Student: The target is a LytTR family transcriptional regulator from Capnocytophaga: MGACKEQWAAFVWAYAQNYHAQQQGFERLSIRTAEGIELIPLASILYLQSDKGYTTFCLESRETILISKVLKVYEALLPASQFIRCHQSYLVNARYVRKYYKEGILELTTGEHIPVAERRRELVQQWLMKSE

The starting design is an 88-residue minibinder: SPDEPLSEKEIEDLGLALVILLAQQMSPKDIERNIERIISELQEKISQMPDPITGRDILPAATEVARGFLSPERLRAFVARARELVAD

The predicted pose of the binder on its target:
Amino acid sequence: MGACKEQWAAFVWAYAQNYHAQQQGFERLSIRTAEGIELIPLASILYLQSDKGYTTFCLESRETILISKVLKVYEALLPASQFIRCHQSYLVNARYVRKYYKEGILELTTGEHIPVAERRRELVQQWLMKSE
Amino acid sequence: SPDEPLSEKEIEDLGLALVILLAQQMSPKDIERNIERIISELQEKISQMPDPITGRDILPAATEVARGFLSPERLRAFVARARELVAD
């Protein structure tokens, strides 16, 4: 275990503040980066993409932010009511989903095509339809 | 996959993600009061695991730590989310 207890506590404490703020309408995520602290509105996040040990936040502005944490950290941190893990490499903000193609592709309002893993297609369809 | 050997970095990140899921089941006051102990207990359990370490190894350890801090109802909610997280 390479990270010390204090580093984990700082991350979880930041989550507690975000969780509390979300219950009261908080709309931003604080992320420590190499340049400092990024305050990222949840609404500006288009999707997150993983490649090995890194996660890229892809914003609607086309700006990207690269973080050295696996996607699972942000899957846990971000509200499951707004972000859907459609693929092992993608966590998508559902507000930007325009279309789902039955071939397993999400088309975003900004034009991106995001793959949906085969084993997740039924779950994603149900999530998008919001029906039983 | 929950059976694939994890790198040291992946173990750290998965542990952090599981602590975050656990904290979702707690009030902010309970988090403040207990988070350092939760982290210490999970890190200690992981440190005792022989290589190679997988998600299948870590999930029961995280569940055992969570049992010490959550009601049975909240523990079930944690486990459901944690299983999904580890499966990928």

Where do they meet?

Tutor: Binder helix 1 lies against target Trp8, Phe11, Val12 and Tyr15 and the stretch from Lys69 to Ala76. Helix 2 covers the target helix bearing Lys5 and Trp13, while helix 4 and the tail reach target Lys72, Glu75 and nearby arginines. All structures and binding outcomes here are computed predictions, not measurements.

Student: Is the effect of the binder edits Lys9Glu/Glu32Gln on affinity positive, negative or null?

Tutor: Negative, by prediction, so the starting design remains the baseline. Binder Lys9 hydrogen-bonds to the backbone of target Gly53 and Ser68, whereas glutamate, which cannot donate such bonds, only grazes Ser68. Binder Gln32 still rests on target Trp13, making position 9 the likelier cause.

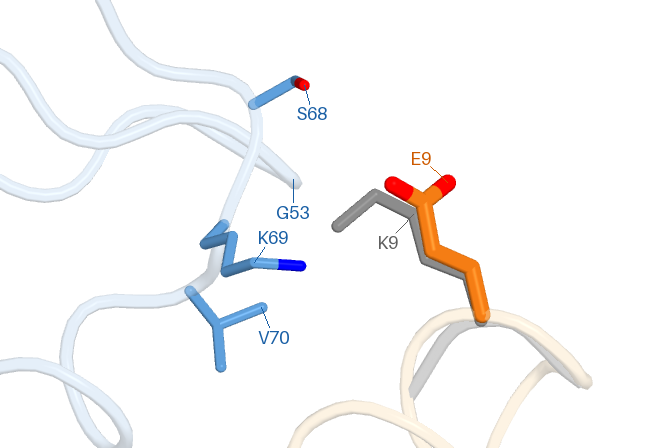
Lys9Glu beside target Gly53 and Ser68, with the old side chain gray, the new one orange and target residues blue. Each close-up shows one of several predicted models, with close polar atoms joined by dashes; the text goes by what most predictions agree on, which may be fewer bonds.

Student: Does the Ile35Tyr/Leu85Glu candidate retain less affinity than the baseline?

Tutor: Yes, far less is predicted, and no reliable binding arrangement emerges. Tyrosine may be too bulky where binder Ile35 meets target Val12, and glutamate replacing binder Leu85 may be repelled by target Glu75.

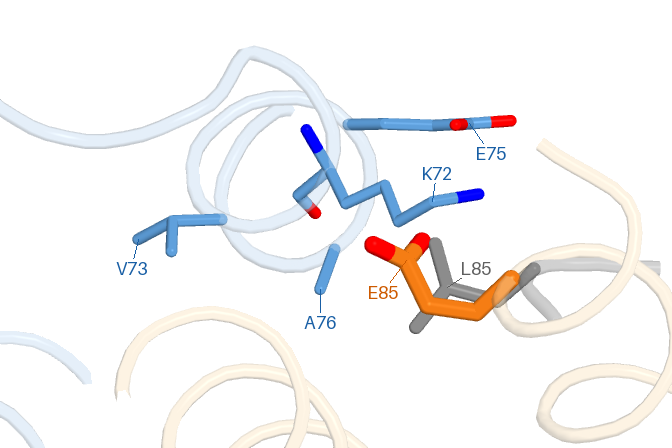
Leu85Glu, overlaid on the baseline pose, near target Lys72 and Glu75.

Student: For Glu8Ile/Ala17Gly/Ile35Thr/Leu85Pro, which way does binding move?

Tutor: Downward: predicted binding deteriorates. Binder Gly17 loses alanine's close fit against target Lys72 and Val73, and Pro85 leaves Lys72 and Glu75 for a target patch around Arg85 and Gln88. Glycine and proline can also unsettle helices, though no single edit can be blamed.

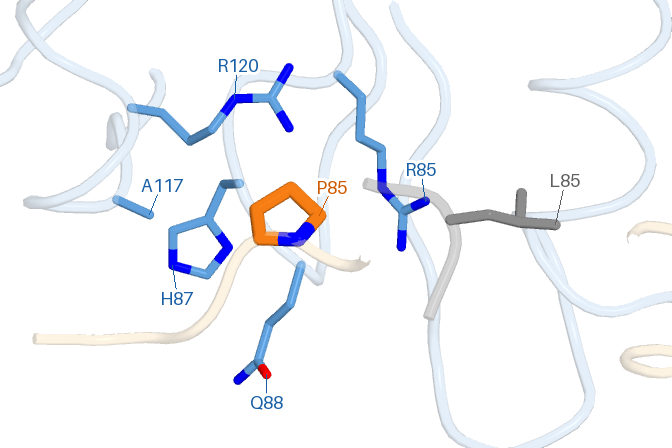
Leu85Pro near target Arg85, His87, Gln88 and Arg120, with the old binder overlaid on the new pose.

Student: Does Leu14Met/Leu42Asp compromise recognition of the target?

Tutor: Yes, severely in the prediction, which yields no dependable complex. Binder Leu14 and Leu42 only brush target Lys72 and Trp8, respectively, so contacts explain little. A charge at 42 may disturb the binder's own helix packing.

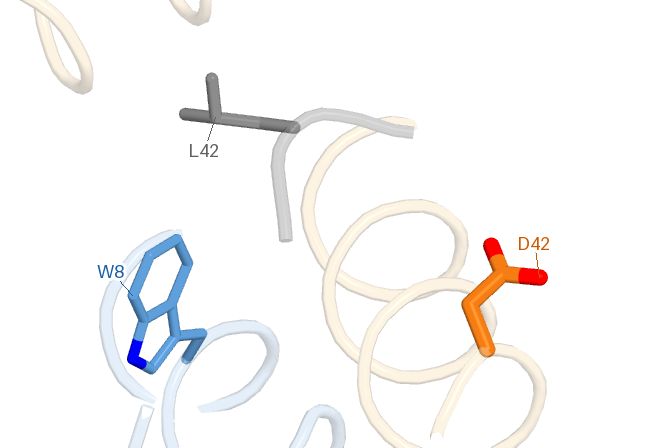
Leu42Asp, overlaid on the baseline pose, near target Trp8.

Student: Is the effect of Glu32Arg/Glu36Leu/Ser40Asp/Leu85Ile positive, negative or null?

Tutor: Positive for predicted affinity, and this candidate becomes the baseline. Binder Asp40 replaces serine's hydrogen bond to target Lys5 with a salt bridge, and Leu36 settles against target Lys5 and Ala9. Binder Arg32 and Ile85 keep their predecessors' contacts. The charge pairing plausibly helps, but its contribution is not isolated.

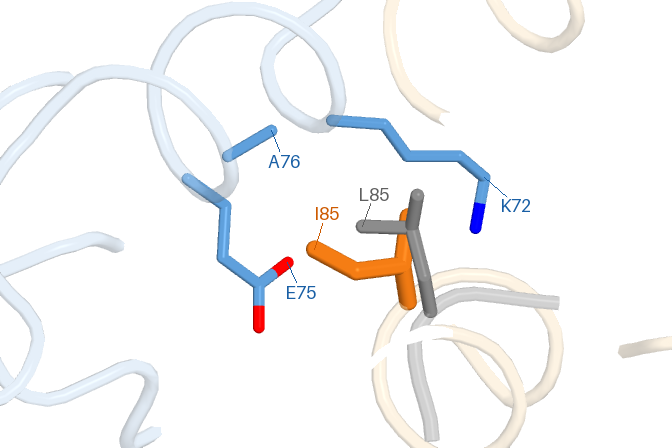
Leu85Ile beside target Lys72, Glu75 and Ala76.

Student: Does Ile20Val/Arg32Ile/Ile39Ala/Gln43Val retain less affinity than this new baseline?

Tutor: Yes, much less is expected, with no convincing placement on the target. In the baseline, binder Ile20 fits against target Phe11, Ala76 and Leu77, while Ile39 and Gln43 both cover target Lys5 and Trp8. Shortening them together probably leaves gaps in the middle of the interface.

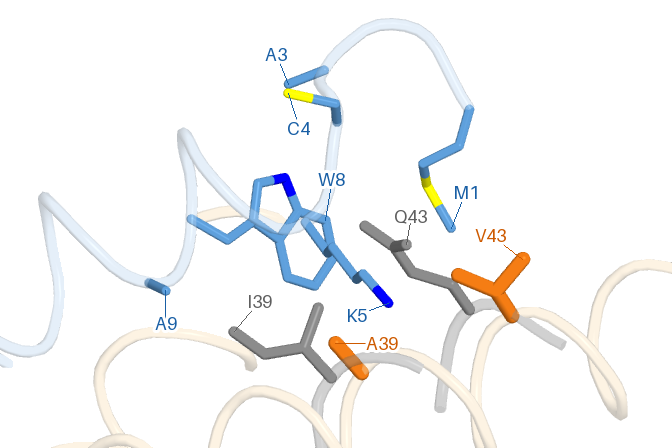
Gln43Val/Ile39Ala, overlaid on the baseline pose, near target Lys5, Trp8 and Ala9.

Student: What is the direction of any change with Lys9Arg/Ile85Val?

Tutor: Downward: modelled binding weakens. Binder Arg9 leans on target Tyr54 and gives up lysine's hydrogen bond to the Gly53 backbone, while Val85 keeps the same target partners. This suggests that positive charge alone is not enough at binder position 9.

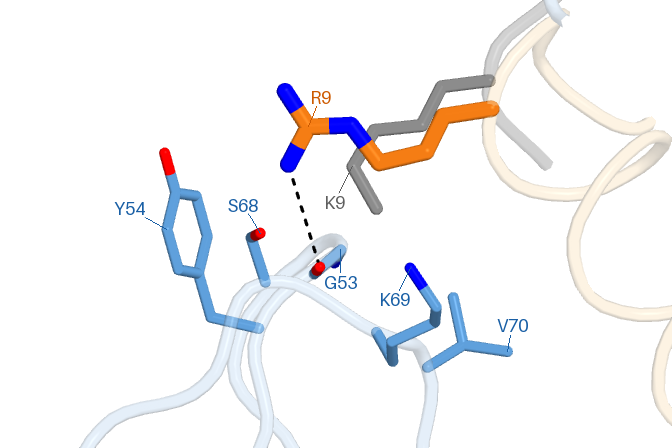
Lys9Arg near target Gly53, Tyr54 and Ser68.

Student: Does Asp13Glu/Leu36His compromise recognition?

Tutor: Yes, predicted recognition suffers. Binder Glu13 keeps the hydrogen bond to the target Val70 backbone but loses Val73, and His36 touches target Ala9 without Lys5. The shorter aspartate may fit this spot better, although either edit could be responsible.

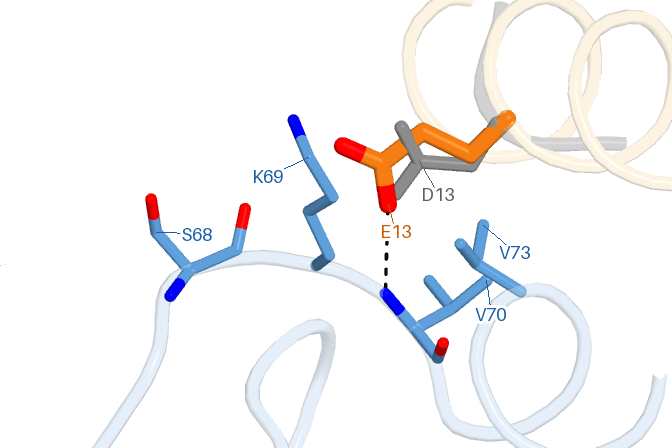
Asp13Glu beside target Lys69, Val70 and Val73.

Student: Is Pro28Tyr/Ile46Arg positive, negative or null for affinity?

Tutor: Strongly negative in the prediction, leaving the binder's placement uncertain. Binder Pro28 and Ile46 ordinarily touch target His20 and Met1, at opposite ends of helix 2. A large ring and a long charged side chain may fit those edges poorly.

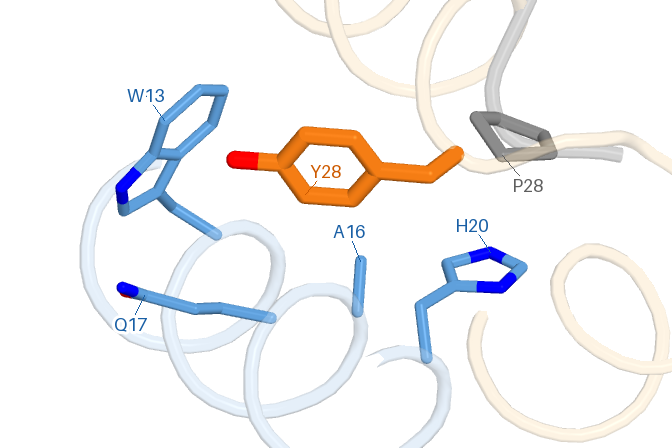
Pro28Tyr near target Trp13, Ala16 and His20.

Student: Does Ala23Val/Ile35Leu retain less affinity than the baseline?

Tutor: No, it is predicted to hold more, and both edits carry forward. Binder Val23 sits against target Val12, which alanine scarcely reaches, and Leu35 extends from target Val12 to Ala9 and Trp13. Modest nonpolar changes seem to fill this surface better, even though binder Leu36 loses its contacts with target Lys5 and Ala9.

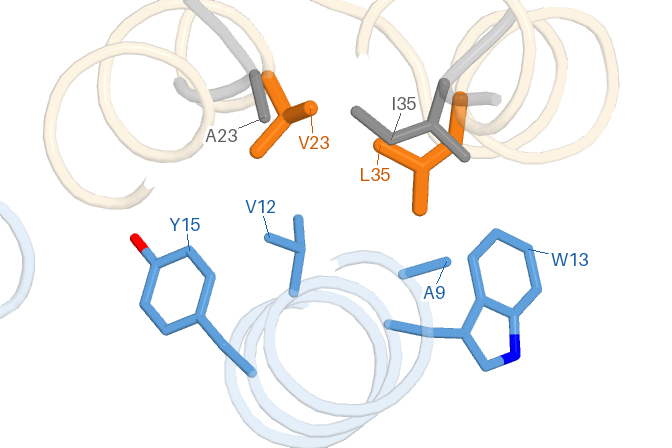
Ile35Leu/Ala23Val beside target Ala9, Val12, Trp13 and Tyr15.

Student: Which way does binding go with Glu12Ile/Asp13Phe?

Tutor: Sharply downward, by prediction, with no trustworthy complex. Binder Glu12 hydrogen-bonds to the backbone of target Gly2 and Ala3, and Asp13 to that of target Val70. Neither new side chain can make those bonds, and phenylalanine may also crowd the site.

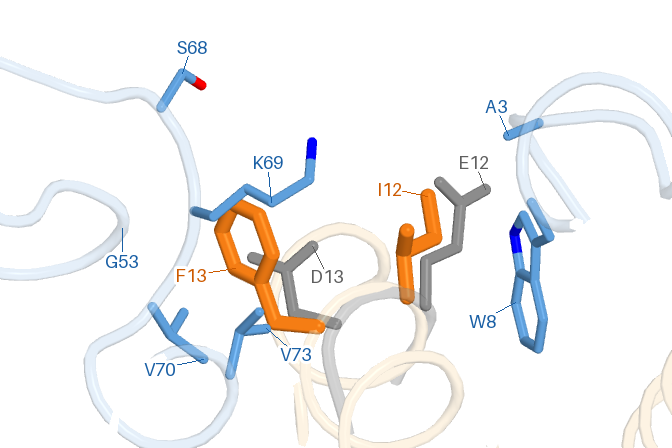
Glu12Ile/Asp13Phe, overlaid on the baseline pose, near target Ala3, Trp8, Lys69 and Val70.

Student: Does Glu12Tyr/Leu42Asn/Ile85Glu/Asp88Tyr compromise recognition?

Tutor: Yes, modelled recognition is badly compromised, and no clear binding mode remains. Tyrosine cannot form binder Asp88's salt bridges to target Arg85 and Arg120, and binder Glu85 would again put an acid near target Glu75. The edits at 12 and 42 may add to the damage.

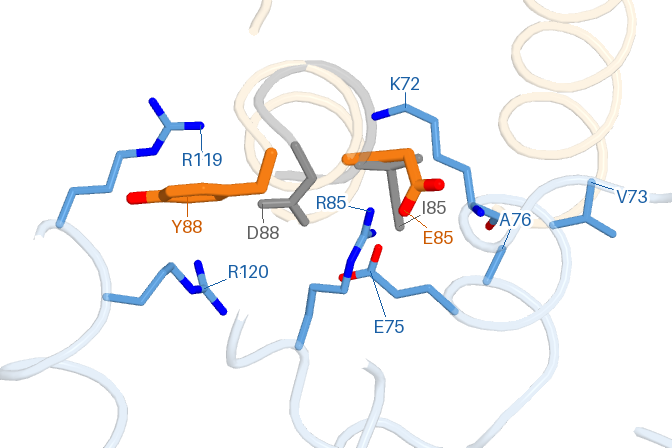
Asp88Tyr/Ile85Glu near target Lys72, Glu75, Arg85 and Arg120.

Student: Is the effect of Ile11Thr/Pro72Glu positive, negative or null?

Tutor: Positive: predicted affinity rises, making this the baseline. Neither position touches the target consistently, before or after, so direct contacts do not explain it. Elsewhere, the backbone of binder Val86 gains a hydrogen bond to target Lys72. Replacing a proline might alter how helix 4 sits, but that is conjecture.

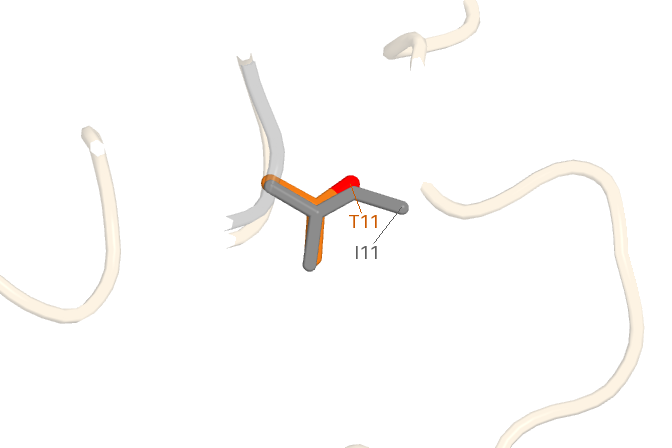
Ile11Thr, with no target residue close enough to be drawn.

Student: Does Leu16Glu/Gln43Arg retain less affinity than that baseline?

Tutor: Yes, less is predicted. Binder Glu16 gains a salt bridge to target Lys69 but puts a charge against Trp8 and Phe11, where shedding water probably costs more than the bridge repays. Binder Arg43 also loses glutamine's hydrogen bond to the target Ala3 backbone.

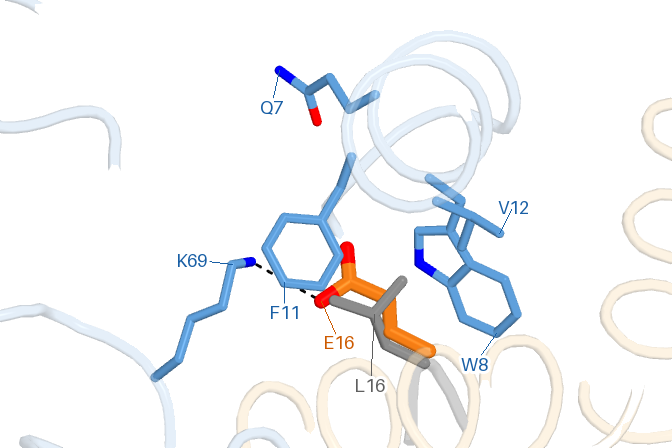
Leu16Glu beside target Trp8, Phe11 and Lys69.

Student: For Ala17Gly/Ile20Leu, what is the direction of any change?

Tutor: Downward: computed binding deteriorates. Binder Gly17 lacks the methyl group that meets target Val73, and Leu20 trades target Ala76 for Val12. Both candidates containing Gly17 fare worse, which hints that alanine matters, though neither changes it alone.

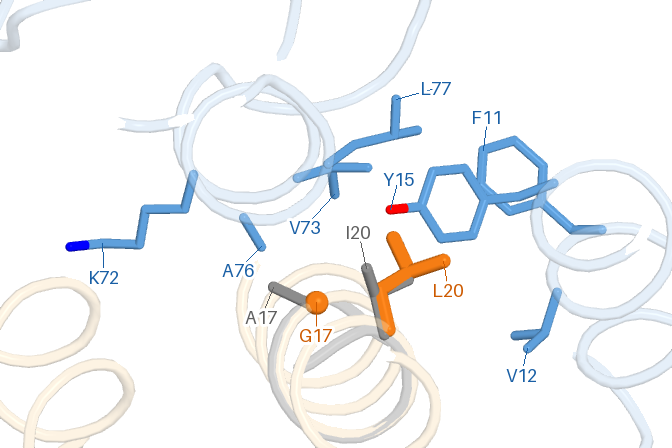
Ile20Leu/Ala17Gly near target Phe11, Val12, Val73 and Ala76.

Student: Does Glu8Arg/Glu12Leu compromise recognition?

Tutor: No, predicted recognition is about the same, and the baseline stays. The binder glutamates' hydrogen bonds to the backbone of target Gly2 and Ala3 disappear, but Leu12 lies against target Met1, Cys4 and Trp8. Nonpolar contact may compensate, which also points toward Asp13Phe as the larger problem in Glu12Ile/Asp13Phe.

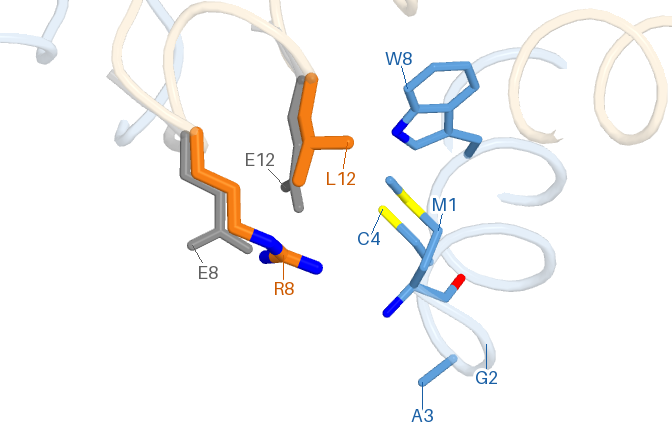
Glu12Leu/Glu8Arg near target Met1, Gly2, Cys4 and Trp8.

Student: Is Glu10Leu/Arg32Phe positive, negative or null for affinity?

Tutor: Strongly negative, by prediction. Binder Phe32 keeps target Trp13 and adds Ala9, while Leu10 loses a faint touch on target Val70. Elsewhere, binder Glu12 lets go of target Gly2, and binder Leu16 of target Lys69. Helix 1 may shift, but these small changes do not fully explain so large a drop.

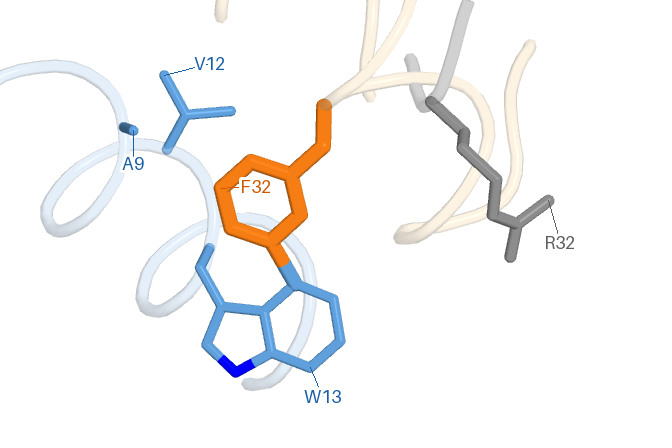
Arg32Phe beside target Ala9, Val12 and Trp13.

Student: Which design comes out best overall?

Tutor: The one carrying Ile11Thr/Ala23Val/Glu32Arg/Ile35Leu/Glu36Leu/Ser40Asp/Pro72Glu/Leu85Ile. It is predicted to bind far better than the start, with a confidently modelled interface.

Its sequence is: SPDEPLSEKETEDLGLALVILLVQQMSPKDIRRNLLRIIDELQEKISQMPDPITGRDILPAATEVARGFLSEERLRAFVARAREIVAD

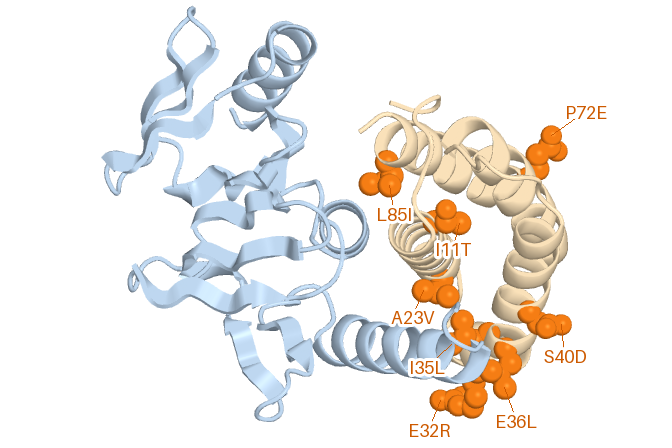
The final complex, with the target pale blue, the binder pale orange and side chains that differ from the start as orange spheres.

Student: What does this target want from a binder?

Tutor: The predictions favor a closely fitted nonpolar center, although grouped edits make each preference an inference. Binder Leu16, Val19, Ile20, Val23, Leu35 and Ile39 supply medium-sized aliphatic side chains over the target face containing Trp8, Phe11, Val12 and Trp13, while binder Ala17 offers a methyl group to target Val73.

Around that center, they favor polar groups of the appropriate reach. Binder Lys9, Asp13 and Gln43 bond to the target backbone, and Gln24 to target Tyr15. Acids suit binder position 40, facing target Lys5, and position 88, facing target Arg85 and Arg120. Isoleucine fits at binder position 85, and positions 8 and 12 appear to allow some variation.

They disfavor acids at binder positions 9, 16 and 85, glycine at 17, polar replacements for Leu42, and shrinking Ile20 and Ile39 together. Every candidate that adds an aromatic ring is also predicted to bind far worse, so the favored way to fill this surface is through small adjustments in aliphatic size and shape.